# Reading a Minibinder Interface Through Its Variants: A DUF192 Domain-Containing Protein

The target is a DUF192 domain-containing protein from an unclassified member of the Oceanospirillaceae.

Target sequence: MQQATIVFDTEQKISIVITETFKERNRGLFTLAKLQPGQGLLITPCRSVHSFGMAYAIDLLYLNKQLQVVKIISNMLPNRMSLALRGYSTLELLSGEAQRLGIGLGSQGKLLINSYIDRSER

Starting binder sequence: RHYSPDVNAEEVVNNLIEALKKYLKGRPKFDPESYKKRLMEAFSKEDEAEAAKVIAEMTKLAREAQ

Predicted complex (target, then binder):
């Protein structure tokens, strides 16, 4: 997984990891410790998500290729499913974070890649 | 990268249906081909409302199995 920061037009920074392999995309949040405020997982490509086997709720944001938010599922509980016909990637946050950070439909994201520190190899 | 970065509509639909099948473990029974047909049609027509409706029906099955 790759470490990065995503910044939205509200200038709120989110520390993220980005999936790089099919195994990472398939495992999703099971590859990480529980998300904390200001942390997220970017799954790319990803047009659907299920929460079977999850132990906590998330905020799920579907992004297009330009990193604009095209669909939000706030407080996605365990044992749910979703898809976004126009989605390309998902940004998964701890439940409540999208509202706290002022991120909504049409919010424009930008990636700041951490090119020197890649801790995902562990 | 080990695989295509693009996930086509059929792969998306099959993955969701297979995840639901595994979660339900045969109870309640449902018709996966009916859901597949409806979801594939929603993709073709770019019909978000129909896709959401089918997903809500599938989610209800998962919730009732708890």
């Amino acid at each position: 997984m790759q470490q990065a920061t995503i910044v939205f037009d509200t200038e709120q920074k989110i520390s993220i990891v980005i999936t790089e392999t099919f195994k990472e995309r398939n495992r999703g949040l099971f590859t990480l410790a529980k998300l904390q405020p200001g942390q997220g997982l970017l799954i790319t490509p990803c047009r659907s998500v299920h929460s079977f086997g999850m132990a906590y709720a998330i905020d799920l944001l579907y992004l297009n290729k330009q990193l604009q938010v095209v669909k939000i599922i706030s407080n996605m509980l365990p044992n749910r499913m979703s898809l976004a016909l126009r989605g390309y990637s998902t940004l998964e946050l701890l439940s409540g974070e999208a509202q706290r950070l002022g991120i909504g439909l049409g919010s424009q994201g930008k990636l700041l890649i951490n090119s020197y520190i890649d801790r995902s190899e562990r | 990268r080990h695989y295509s970065p693009d996930v086509n509509a059929e792969e998306v639909v099959n993955n969701l249906i297979e995840a639901l099948k595994k979660y339900l473990k045969g109870r309640p029974k449902f018709d996966p081909e009916s859901y597949k047909k409806r979801l594939m049609e929603a993709f073709s027509k770019e019909d978000e409302a129909e896709a959401a409706k089918v997903i809500a029906e599938m989610t209800k099955l998962a919730r009732e199995a708890q």

The structures described here, and every change in binding, are a computational model's predictions, not laboratory observations.

## 1. D6L and I55A

Variant D6L with I55A on the binder: predicted affinity is decreased relative to the running best, which remains the starting design. I55, on helix 3, packs against the target's M81 and L83; A55 only grazes them and S82. In the N-terminal loop, D6 lies at the edge of contact with the target's K65 and Y88, while L6 makes only a slight contact with P45. New contacts elsewhere, including a hydrogen bond from the binder's T59 to the backbone of M81, do not rescue the variant. The shorter alanine probably fills the hydrophobic contact less well, but the two mutations are not separated.

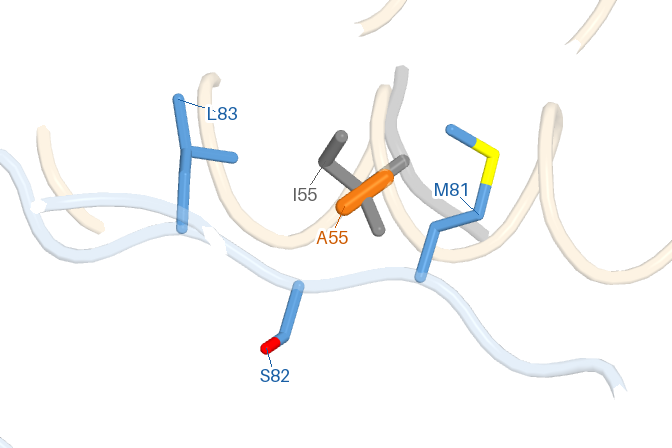
Close-up of I55A, with the old side chain in gray, the new one in orange and the target's M81, S82 and L83 in blue. The close-ups each come from a single predicted structure, whose polar contacts are dashed; a bond that most other predictions lack is treated as absent in the text.

## 2. Y3F

The annotation for Y3F on the binder reads: probably a neutral change. The running best stays as it was. Residue 3 sits in the N-terminal loop, and neither tyrosine nor phenylalanine keeps a steady contact with the target. The mutation removes a hydroxyl group but leaves the aromatic ring. Small shifts appear elsewhere: the binder's V7 reaches the target's Y88, Q66 hydrogen-bonds to N79, and E48 loses its hydrogen bond to the backbone of L85. The likely reason for the neutral prediction is that the hydroxyl has no steady partner to lose.

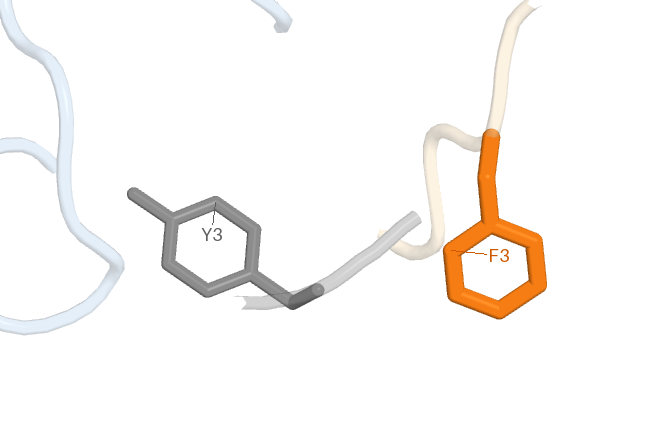
Close-up of Y3F, the old binder laid onto the new pose, with no target residue close enough to be drawn.

## 3. Y3E

Following Y3E on the binder, the complex with the target is predicted to be equally stable, and the running best is retained. This mutation is more drastic than the last, replacing an aromatic ring with a negatively charged side chain. Even so, E3 has no steady target contact, just as Y3 had none. A position this loosely engaged probably has little influence on binding, whatever the character of its side chain.

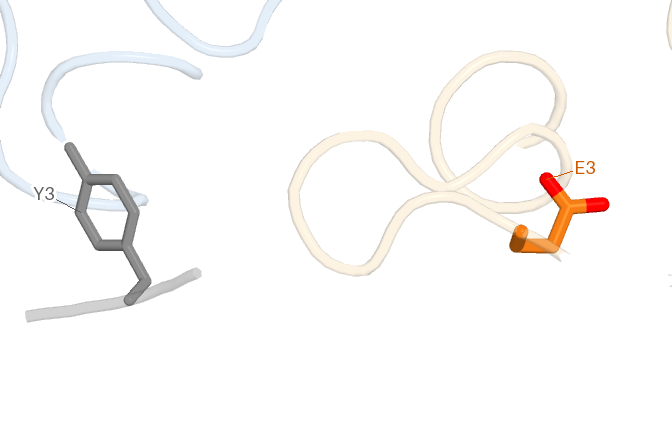
Close-up of Y3E, the old binder laid onto the new pose, with no target residue close enough to be drawn.

## 4. L39R and R63F

Variant L39R with R63F on the binder: predicted affinity is greatly decreased relative to the running best, which is kept. L39, on helix 2, makes only marginal contact with the target's L83. R63, on helix 3, packs along R80 despite their matching positive charges. The model gives no reliable placement for the variant, so the new contacts of R39 and F63 cannot be described. Removing R63 also removes a like-charge pairing, yet the prediction does not improve. The contacts do not explain why, nor which mutation is responsible.

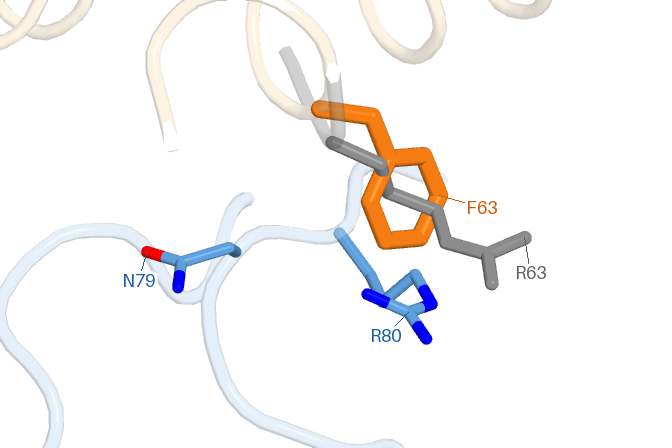
Close-up of R63F, with the target's N79 and R80 drawn.

## 5. L16F and E46Q

The annotation for L16F with E46Q on the binder reads: probably a worse binder. The running best does not change. L16, on helix 1, packs on the target's S48 and L83. F16 keeps S48 and adds V49, M81 and S82, but gives up L83. Q46, in the loop before helix 3, touches L85 and R86 lightly, where E46 touched only L85. The binder's V12 also loses its packing on R47. The bulkier ring may disturb the fit around it, though the paired mutation leaves this uncertain.

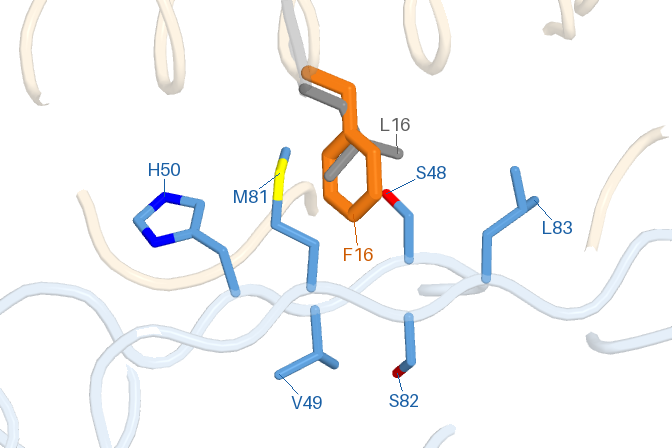
Close-up of L16F, with the target's S48, V49, H50, M81, S82 and L83 drawn.

## 6. Y3E and L20E

Following Y3E with L20E on the binder, the complex with the target is predicted to be far less stable, so the running best stands. L20, on helix 1, packs on the target's M81, and E20 still does. What changes is chemistry: a charged side chain now occupies a hydrophobic contact. The binder's A19 also loses F52, and Y23 loses N79, while V12 and N15 gain contacts with S48. Y3E alone was predicted to be neutral, so L20E probably carries the penalty, with the cost of burying charge a plausible reason.

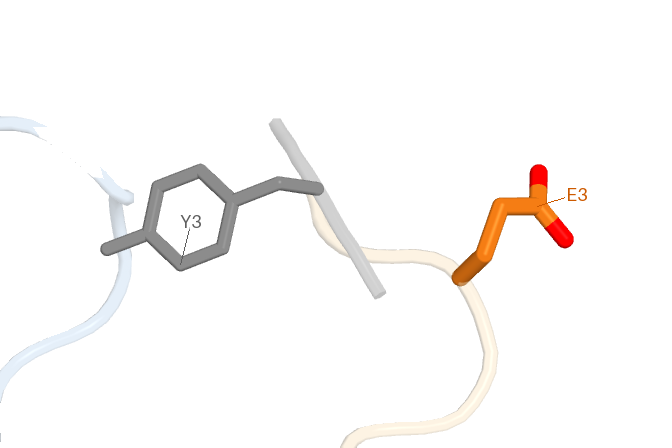
Close-up of Y3E, the old binder laid onto the new pose, with no target residue close enough to be drawn.

## 7. E46S

Variant E46S on the binder: predicted affinity is matched to the running best, which is not replaced. E46 lies in the loop leading into helix 3 and has only a faint contact with the target's L85. The smaller, uncharged S46 keeps that faint contact, and nothing else at the interface changes notably. The glutamate's charge has no partner on the target here, which probably explains why its loss matters little.

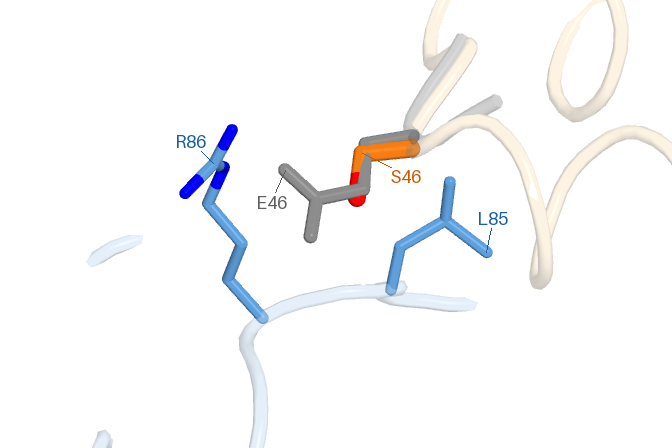
Close-up of E46S, with the target's L85 and R86 drawn.

## 8. Y23S

The annotation for Y23S on the binder reads: probably a neutral change. The running best carries on unaltered. Y23, on helix 1, packs on the target's F52 and N79 and hydrogen-bonds to N79. S23 keeps only the packing on F52. Meanwhile the binder's E48 gains a salt bridge with R86. That new charge pair may offset the lost contacts, or the N79 contacts may contribute little; this variant cannot tell the two apart.

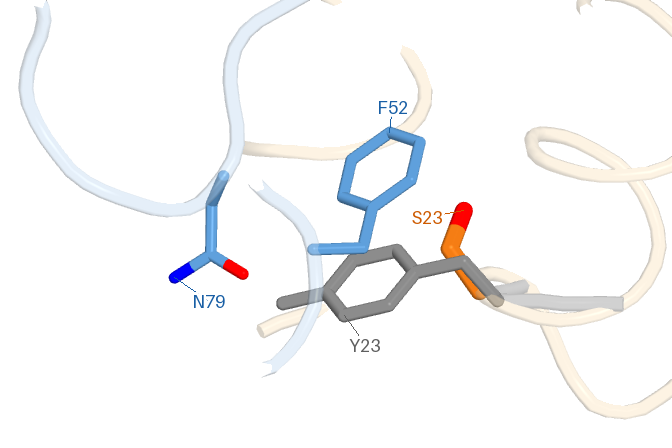
Close-up of Y23S, with the target's F52 and N79 drawn.

## 9. A62L

Following A62L on the binder, the complex with the target is predicted to be less stable, and the running best holds. A62, on helix 3, packs on the target's F52. L62 keeps that contact and adds M81, but the binder's Y23 loses its packing on N79. More hydrophobic contact at this position therefore does not bring a better prediction. The larger side chain probably crowds a place where alanine already fits.

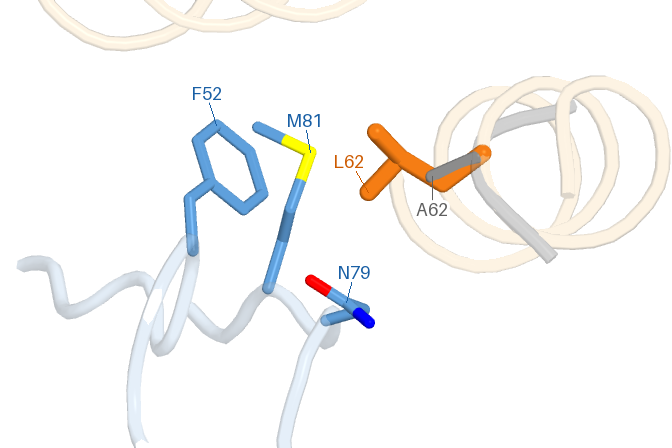
Close-up of A62L, with the target's F52, N79 and M81 drawn.

## 10. R1H and V7L

Variant R1H with V7L on the binder: predicted affinity is matched to the running best, which stays in place. Residue 1, at the start of the chain, has no steady target contact as either arginine or histidine. V7, in the N-terminal loop, packs on the target's P45, and its backbone hydrogen-bonds to R47. L7 preserves both and adds packing on R47. Valine and leucine are both hydrophobic, so the similar prediction is probably a matter of similar chemistry.

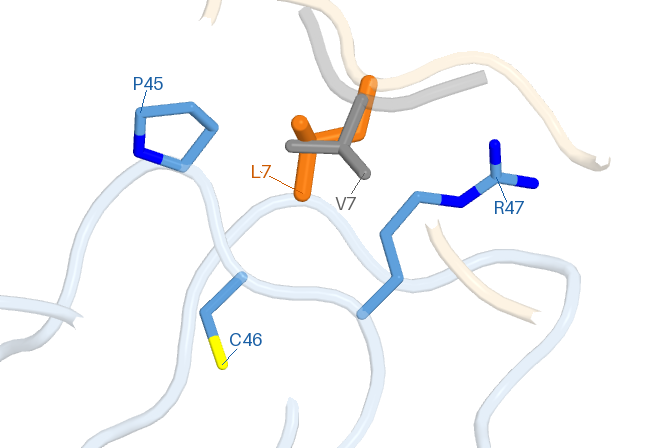
Close-up of V7L, with the target's P45, C46 and R47 drawn.

## 11. A52D

The annotation for A52D on the binder reads: probably a better binder. This variant becomes the running best, so D52 is carried forward. A52, on helix 3, has no steady contact with the target. D52 forms a salt bridge with the target's K71, a residue already paired with the binder's E48. The binder's F43 gives up its packing on L83, but the prediction still improves. The attraction between the negative aspartate and the positive lysine is the likeliest reason.

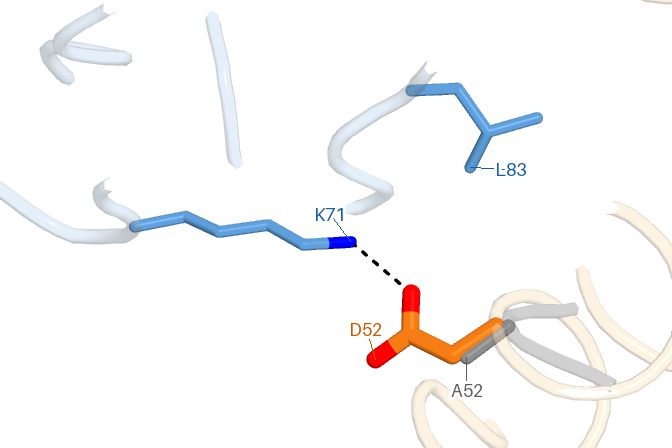
Close-up of A52D, with the target's K71 and L83 drawn.

## 12. D6V and I55R

Following D6V with I55R on the binder, the complex with the target is predicted to be far less stable. The running best, with D52, is kept. R55 still packs on the target's M81 and L83 and adds S82, while V6 touches P45 lightly and loses Y88. The larger changes are nearby: the binder's E48 and D52 both lose their salt bridges with K71, and E48 loses its hydrogen bond to the backbone of L85. Placing a positive charge on this hydrophobic patch is probably unfavorable, although D6V may contribute.

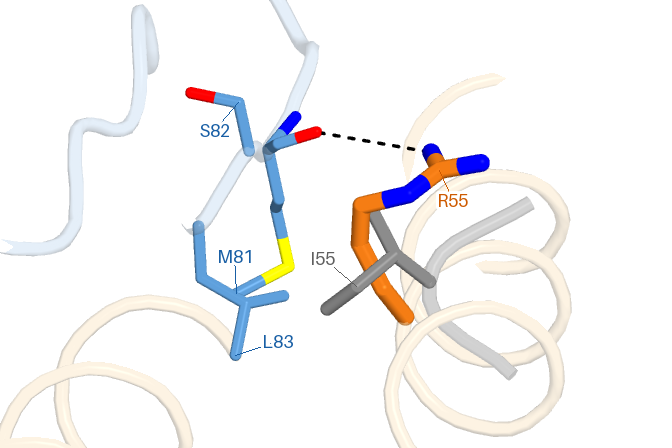
Close-up of I55R, with the target's M81, S82 and L83 drawn.

## 13. A51V and D52Y

Variant A51V with D52Y on the binder: predicted affinity is greatly decreased relative to the running best, which remains the A52D design. Both residues are on helix 3. V51 keeps the packing of A51 on the target's L85 and adds L83. Y52 also packs on L83, but it cannot replace the aspartate's salt bridge with K71. The binder's E48 shifts its own salt bridge from K71 to R86 and loses its hydrogen bond to the backbone of L85. Losing negative charge opposite K71 is a likely cause, with the share due to A51V unknown.

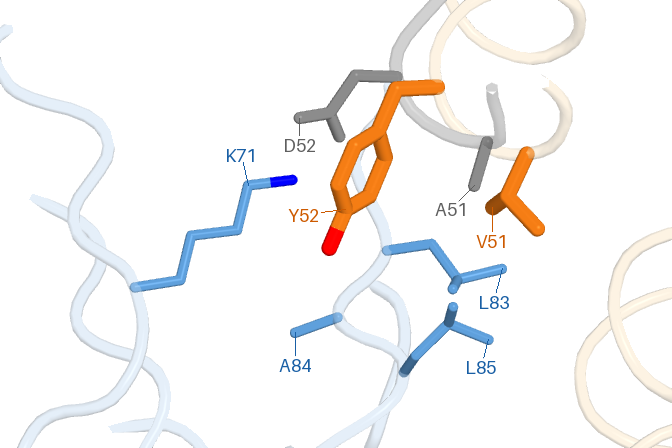
Close-up of D52Y and A51V, with the target's K71, L83, A84 and L85 drawn.

## 14. F43L and E46P

The annotation for F43L with E46P on the binder reads: probably a worse binder. The running best is not displaced. F43, on helix 2, packs on the target's L85; L43 keeps L85 and adds L83. P46 loses the slight contact that E46 had with L85. Elsewhere, V7 loses its backbone hydrogen bond to R47, Y23 loses N79, and E48 no longer packs on L85. Proline's rigidity may disturb the loop, but the pair does not show which mutation does the harm.

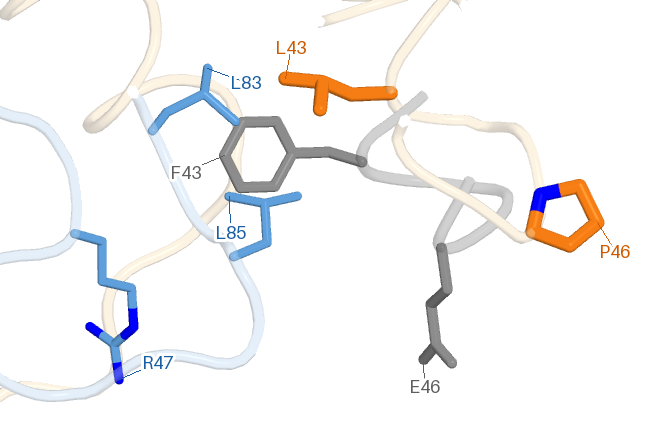
Close-up of F43L and E46P, with the target's R47, L83 and L85 drawn.

## 15. A9G and E46Y

Following A9G with E46Y on the binder, the complex with the target is predicted to be less stable, and the running best persists. A9, on helix 1, has a marginal contact with the target's R47, and G9 does too. Y46 touches L85 and R86 lightly, and the binder's F43 gains packing on R47 and L83. These contacts do not account for the decline. Glycine's flexibility may weaken helix 1, but that remains a tentative inference.

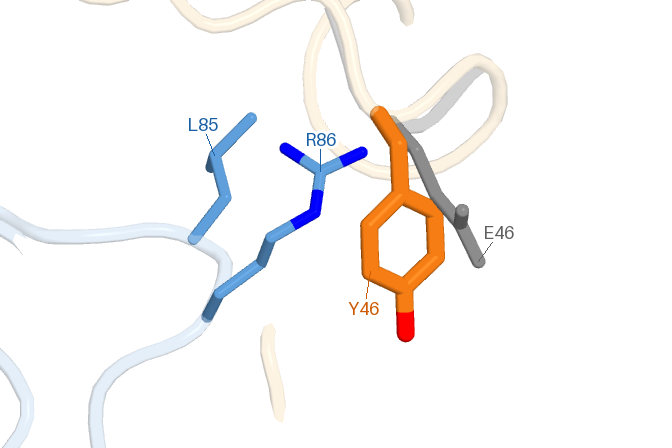
Close-up of E46Y, with the target's L85 and R86 drawn.

## 16. Y23F and T59N

Variant Y23F with T59N on the binder: predicted affinity is increased relative to the running best, and both mutations are carried forward. F23, on helix 1, keeps the packing of Y23 on the target's F52 and N79. On helix 3, T59 packs on R80; N59 packs on R80 and M81, and its side chain hydrogen-bonds to the backbone of M81. The binder's Q66 also gains a hydrogen bond to R80. The new polar contact of N59 is a plausible source of the gain, but the pair leaves the credit shared.

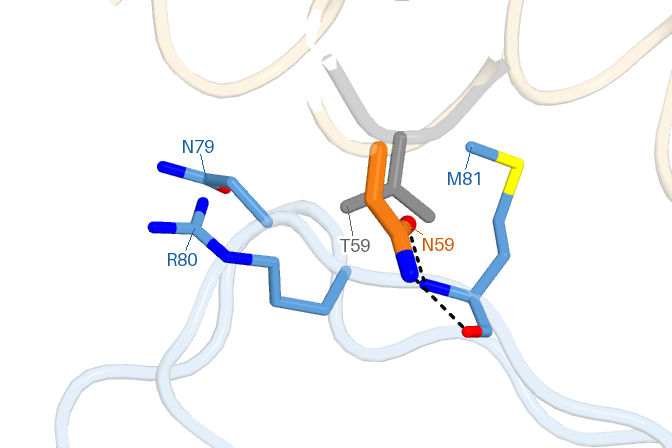
Close-up of T59N, with the target's N79, R80 and M81 drawn.

## The overall best design

The overall best is the last variant, which combines A52D, Y23F and T59N. It is predicted to bind far better than the starting design.

Final binder sequence: RHYSPDVNAEEVVNNLIEALKKFLKGRPKFDPESYKKRLMEAFSKEDEAEADKVIAEMNKLAREAQ

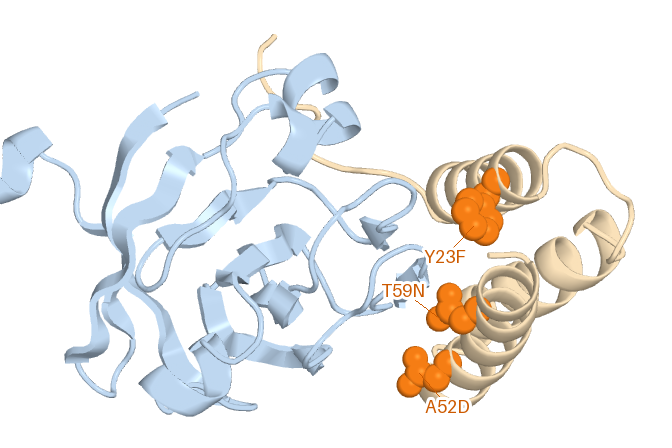
The whole final complex, with the target in pale blue, the binder in pale orange and the side chains that differ from the start as orange spheres.

## What this target wants from a binder

The predictions favor a hydrophobic center flanked by negative charge. On the binder, L16, L20 and I55 face the target's S48, M81 and L83. Position 20 calls for a hydrophobic side chain, since glutamate there appears very costly. Position 55 seems to need the same, though both of its replacements came with a change at D6. Leucine is the safer choice at 16, with some doubt because L16F was paired with E46Q.

Opposite the target's K71, the predictions favor an acid at position 52: aspartate helps on its own, and the variant replacing it with tyrosine fares far worse. E48 belongs to the same charged cluster, reaching K71 and R86, and is worth keeping, although it was never mutated.

Near the target's F52, position 62 suits a small side chain such as alanine. Position 23 is more tolerant: serine is neutral, and phenylalanine appears in the best design. Asparagine at 59 is favored for its side-chain hydrogen bond to the backbone of M81, with the caution that it arrived together with Y23F.

The N-terminal loop is forgiving at position 3, and a hydrophobic residue at 7 maintains contact with P45. Position 46 accepts serine, but proline, tyrosine and glutamine all appear in weaker pairs, so their own effects remain open. What to avoid most is charge within the hydrophobic center, loss of the acid facing K71, and added bulk where a small residue already fits.